# An antibody Fv against an E. coli RHS repeat protein

The surface this Fv covers is a patchwork of strands and loops on an RHS repeat domain-containing protein from Escherichia coli, mixing aromatic and aliphatic side chains with a few charged ones. The structures and outcomes here are all model predictions, untested by experiment.

Target: KKEHTDGSVTQSQFDAVGRLKTQTDAAGRTTEYSPDVVTGLITRITTPDGRASAFYYNPHSDFPCATEDATGSRKTMTWSRYGQLLSFTNCSGYVTRYDRQLTSATG

Starting Fv: VH: EVQLVESGGGVVQPGGSLRLSCVASGFILGSSSMNWVRQAPGKGLEWVAFVRRRSNEKYYAESVRGRFTISRDDSKNTVFLQMDSLRPEDTAIYYCAKLIFLFLGFGGRTFFFHWGQGTLVTVSS VL: QSALTQPASVSGSPGQSITISCTGTTSDIGLFDYVSWYQQHPGKAPKAIIFDVSQRLSGISNRFSGSKFGNTASLTISGLQAEDEADYYCAALSDDDRWLFGGGTKVTVL

Numbering runs sequentially along each chain rather than by an antibody scheme. Residues marked VH or VL belong to the binder, and all others to the target. Each design is made from, and compared with, the parent sequence, meaning the best one so far.

## Target Tyr82 and the rim of the interface

Does a design with VL leucine 57 to phenylalanine and VL leucine 93 to tryptophan bind about as well as the parent sequence?

No, it is predicted to bind far worse. VL Leu57 grazes target Ser12 and Phe14, and VL Leu93 rests against target Tyr82. Both replacements add bulk, but the design has no reliable pose to show whether either causes crowding.

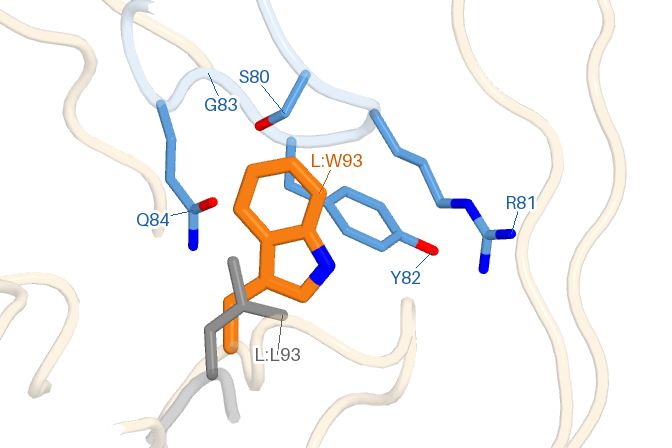
VL leucine 93 to tryptophan, overlaid on the earlier pose near target Arg81, Tyr82 and Gln84, with the old side chain gray, the new one orange and target residues blue. In every panel, a dashed line is a polar contact in that particular model; the text counts only contacts that most of the models share.

Do VH serine 31 to arginine and VL arginine 56 to tyrosine make a tighter or a looser binder?

Much looser, by prediction. VH Ser31 lies against target Thr39, where a long, charged arginine may be hard to fit, while VL Arg56 only brushes target Ser12. No dependable pose emerges, so the cause stays open.

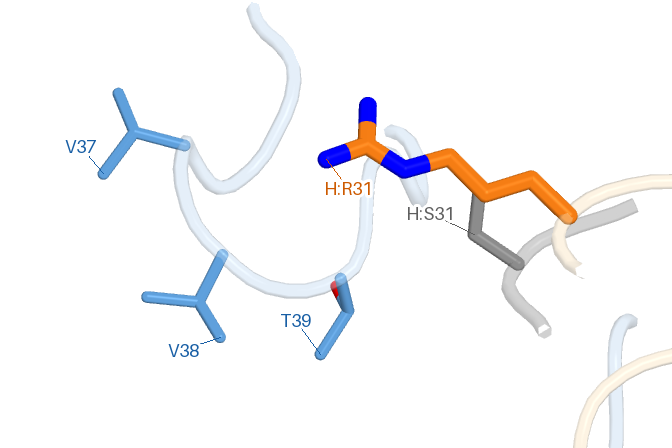
VH serine 31 to arginine, beside target Val37, Val38 and Thr39.

True or false: VH phenylalanine 50 to leucine, VH leucine 102 to phenylalanine and VL leucine 93 to glutamate together change binding very little.

False; predicted binding deteriorates sharply, and the Fv cannot be placed with confidence. VH Phe50 and VL Leu93 both contact target Tyr82, so that ring may suffer from one partner shrinking and another becoming charged. VH Leu102, against target Phe14 and Leu20, grows at the same time.

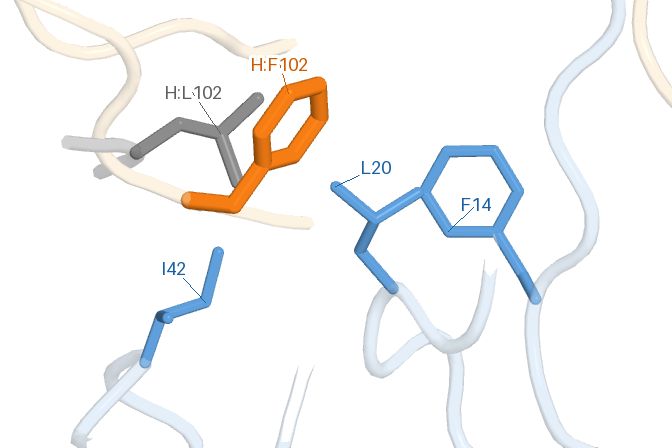
VH leucine 102 to phenylalanine, with target Phe14, Leu20 and Ile42.

## The VH loops around target Asp62

Is binding about the same with VH lysine 98 to glycine, VH phenylalanine 101 to methionine and VH phenylalanine 113 to tryptophan?

No, the model has it binding worse. VH Gly98 loses the lysine's hydrogen bond to the target Val17 backbone. VH Met101 keeps target Phe63 and Tyr82 but lets go of Asp62, and VH Trp113 trades target Phe14 for Val17. The pose shifts, adding a salt bridge from VL Asp97 to target Arg81 but breaking VH Ser33's hydrogen bond to Asp62. The losses apparently outweigh the gains.

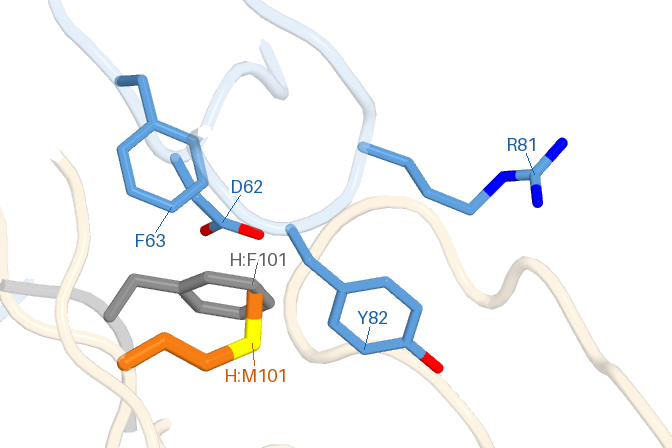
VH phenylalanine 101 to methionine, among target Asp62, Phe63, Arg81 and Tyr82.

Is the Fv tighter or looser with VH phenylalanine 50 to leucine, VH arginine 52 to asparagine and VL arginine 56 to lysine?

It is predicted to be far looser, with no trustworthy pose. VH Arg52 forms a salt bridge with target Asp62 and a hydrogen bond to the Arg81 backbone. Asparagine is shorter and neutral, so it cannot replace the charge pair. That is a plausible cause, though the ring of VH Phe50 is also removed again.

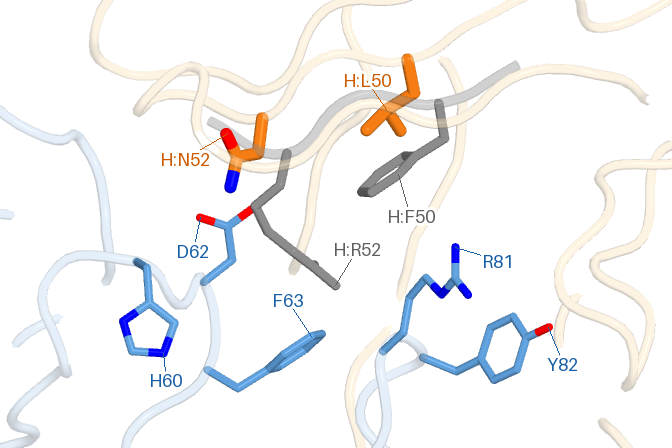
VH arginine 52 to asparagine and phenylalanine 50 to leucine, near target His60, Asp62 and Tyr82.

## VL CDR3 and the loops beside it

True or false: VH arginine 54 to glycine, VL serine 94 to aspartate and VL aspartate 95 to leucine leave binding much as it was.

False; predicted binding improves, and all three changes enter the parent sequence. VH 54 and VL 95 keep their hydrogen bonds to target His60 and Arg100, since these use the binder's backbone. VL Leu95 adds packing against target Gln101, while VL 94 still makes no lasting contact. Elsewhere, VH Thr110 gains a hydrogen bond to the target Tyr82 backbone and VH Lys98 loses its bond to Val17. No single change can be credited.

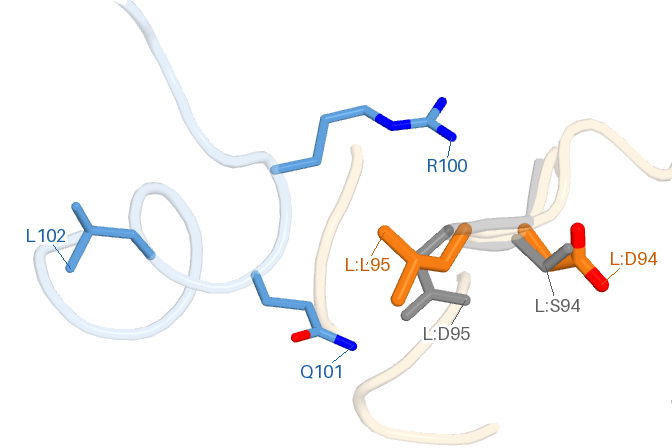
VL aspartate 95 to leucine and serine 94 to aspartate, near target Arg100, Gln101 and Leu102.

Does a design with VL leucine 57 to phenylalanine, VL leucine 93 to tryptophan and VL arginine 98 to phenylalanine match the new parent sequence?

No, its computed binding is far worse. VL Phe57 keeps the contact with target Phe14, VL Trp93 keeps Tyr82, and VL Phe98 newly reaches Tyr82. However, the pose moves: VH Phe50 and VH Leu99 leave Tyr82, and VH Gly108 loses its backbone bond to target Gly83. The added rings may displace existing partners.

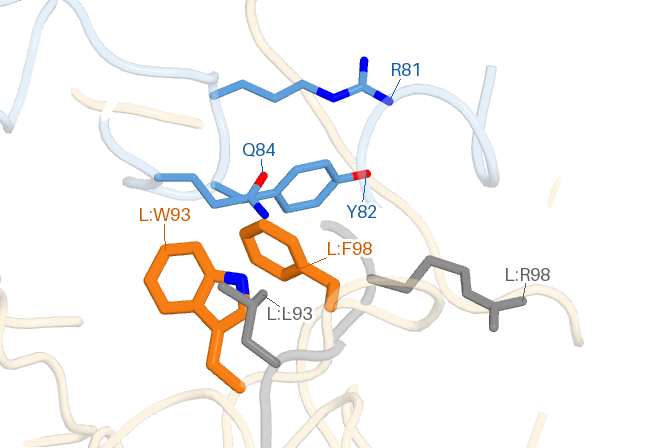
VL leucine 93 to tryptophan and arginine 98 to phenylalanine, around target Arg81, Tyr82 and Gln84.

Do VH phenylalanine 50 to leucine, VH leucine 99 to tyrosine and VL serine 58 to aspartate tighten or loosen binding?

They loosen it greatly in the prediction, leaving no convincing pose. Both VH changes reshape the pocket around target Tyr82, and the VL change puts a charge where serine bonds to the target Phe14 backbone. Every design with VH Leu50 has fared badly, though always alongside other changes.

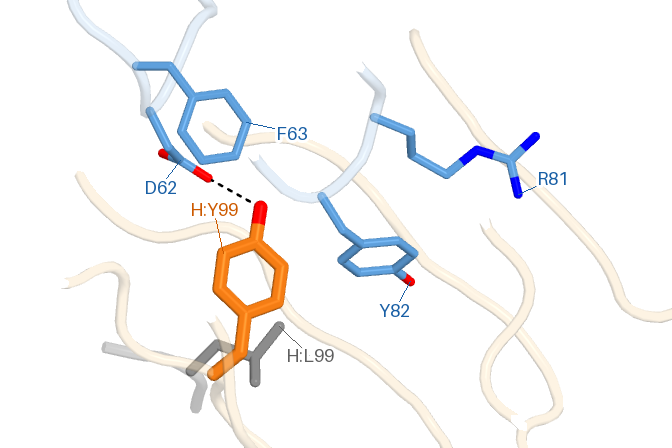
VH leucine 99 to tyrosine, near target Asp62, Phe63, Arg81 and Tyr82.

True or false: VH phenylalanine 106 to leucine, VL leucine 93 to glutamate and VL aspartate 97 to glycine make little difference.

False; modelled binding falls steeply and the pose is uncertain. VL Asp97 lies against target Arg81 and Tyr82 and forms a salt bridge with Arg100, which glycine cannot do. Glutamate again puts a charge beside the Tyr82 ring. VH Phe106 has no stable contact in this parent sequence, so its part is unclear.

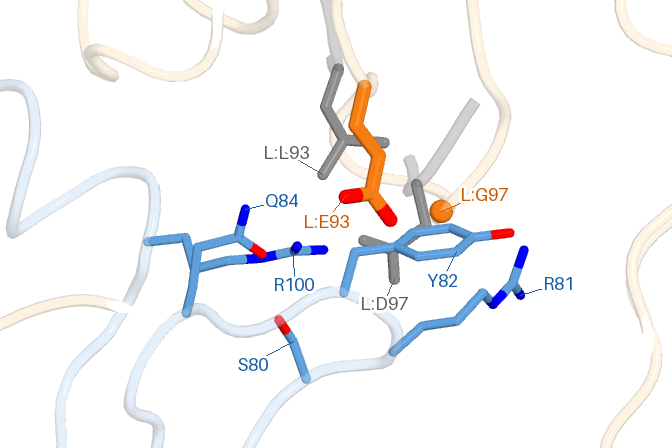
VL aspartate 97 to glycine and leucine 93 to glutamate, overlaid on the earlier pose by target Arg81, Tyr82 and Arg100.

With VL leucine 93 to tryptophan and VL aspartate 96 to glutamate, is binding about equal to that of the parent sequence?

No, it is predicted to be better, and both changes are kept. VL Trp93 offers target Tyr82 a broader surface than leucine does, and the longer VL Glu96 just reaches target Arg100. VH Leu102 and VH Phe103 gain target Ile42, though VH Arg52 loses its bond to the Arg81 backbone. Tryptophan therefore can fit. Both earlier designs containing it also carried VL Phe57, which becomes the likelier suspect.

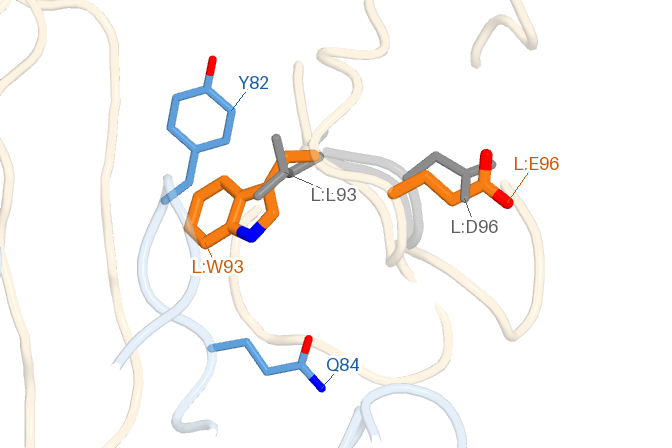
VL leucine 93 to tryptophan and aspartate 96 to glutamate, with target Tyr82 and Gln84.

Do VH isoleucine 100 to leucine, VL tryptophan 93 to tyrosine and VL leucine 95 to aspartate give a tighter or a looser binder?

A far looser one, according to the model. VH Leu100 still meets target Gly18, VL Asp95 keeps the backbone bond to target Arg100, and VL Tyr93 adds hydrogen bonds to target Ser80 and the Tyr82 backbone. These local contacts do not explain the drop. The loss of target Ile42 by VH Leu102 and VH Phe103 may contribute.

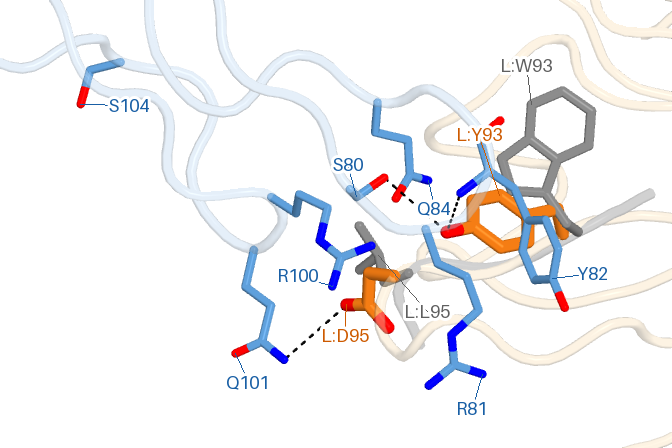
VL tryptophan 93 to tyrosine and leucine 95 to aspartate, near target Ser80, Tyr82, Gln84 and Arg100.

True or false: VH glutamate 57 to tyrosine and VL aspartate 97 to glutamine hardly affect binding.

False; predicted binding is much weaker, without a settled pose. VH Glu57 only skims target His60, whereas VL Asp97 pairs with target Arg100. Glutamine is polar but uncharged. Together with the glycine design, this suggests that the acid matters, although neither design changes it alone.

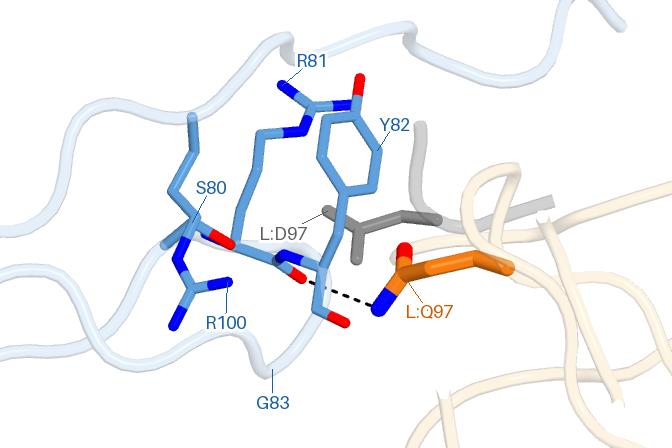
VL aspartate 97 to glutamine, near target Arg81, Tyr82 and Arg100.

## Glycines in the VH loops

Does the Fv bind about equally with VH glycine 108 to asparagine and VL arginine 56 to lysine?

No, it is expected to bind worse. VH Gly108 bonds backbone to backbone with target Gly83. Asparagine still bonds to Gly83 and adds contact with target Phe63, but the pose shifts and VH Phe50 leaves Tyr82. A side chain may hinder so close an approach. VL Lys56 stays peripheral, brushing target Val9 and Ser12.

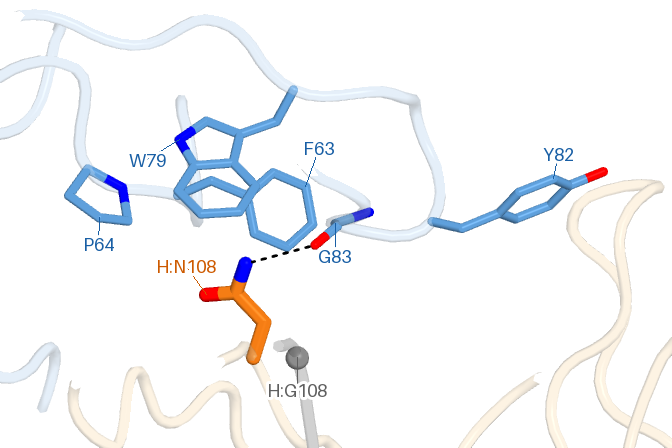
VH glycine 108 to asparagine, beside target Phe63, Tyr82 and Gly83.

Is binding tighter or looser with VH glycine 54 to threonine, VH leucine 102 to glycine and VL phenylalanine 32 to tyrosine?

Far looser in the prediction, with no credible pose. Glycine removes the VH Leu102 side chain from target Phe14, Leu20 and Ile42, probably leaving a hydrophobic gap. VH 54 bonds to target His60 as either arginine or glycine, though branched threonine could strain that backbone. VL Phe32 has no persistent contact to lose.

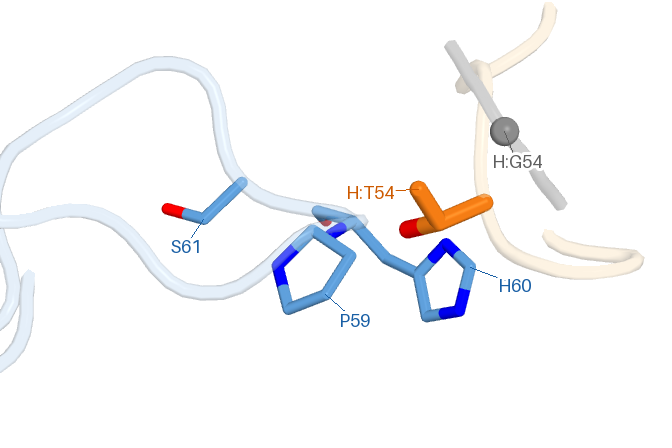
VH glycine 54 to threonine, overlaid on the earlier pose by target Pro59, His60 and Ser61.

## The whole interface

The best design carries VH Gly54 and VL Trp93, Asp94, Leu95 and Glu96. It is predicted to bind far better than the starting Fv, with moderate confidence in the modelled interface.

Its sequence: VH: EVQLVESGGGVVQPGGSLRLSCVASGFILGSSSMNWVRQAPGKGLEWVAFVRRGSNEKYYAESVRGRFTISRDDSKNTVFLQMDSLRPEDTAIYYCAKLIFLFLGFGGRTFFFHWGQGTLVTVSS VL: QSALTQPASVSGSPGQSITISCTGTTSDIGLFDYVSWYQQHPGKAPKAIIFDVSQRLSGISNRFSGSKFGNTASLTISGLQAEDEADYYCAAWDLEDRWLFGGGTKVTVL

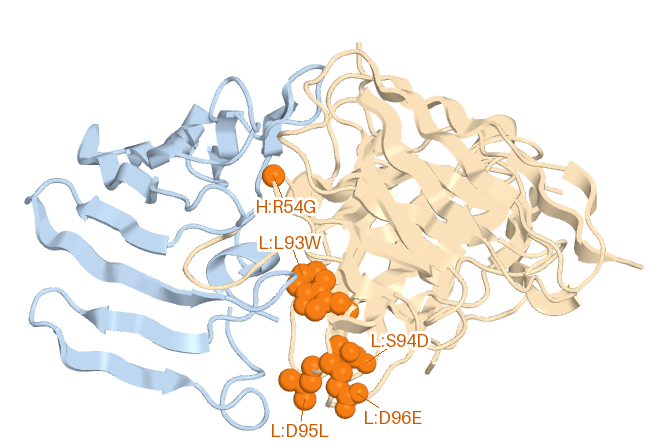
The final complex, with the target pale blue, the binder pale orange and side chains that differ from the start as orange spheres.

What does this target want from a binder?

The predictions favor a largely hydrophobic pocket for target Tyr82, built from VH Phe50, VH Leu99, VL Trp93 and VL Trp99. They also favor nonpolar side chains in VH CDR3, where VH Leu102, Phe103 and Phe106 cover a patch that includes target Phe14, Ile42, Phe55 and Trp79. Charges pair up alongside: VH Arg52 and Arg53 with target Asp62, and VL Asp97 with target Arg100. Backbone hydrogen bonds come from VH Gly54, VH Gly108 and VL Leu95.

The predictions disfavor designs that neutralize VH 52 or VL 97, shrink VH Phe50, resize VH Leu102, put an acid at VL 93, or add bulk at VL 57 or VH 108. Because every design combines changes, each of these preferences is an inference.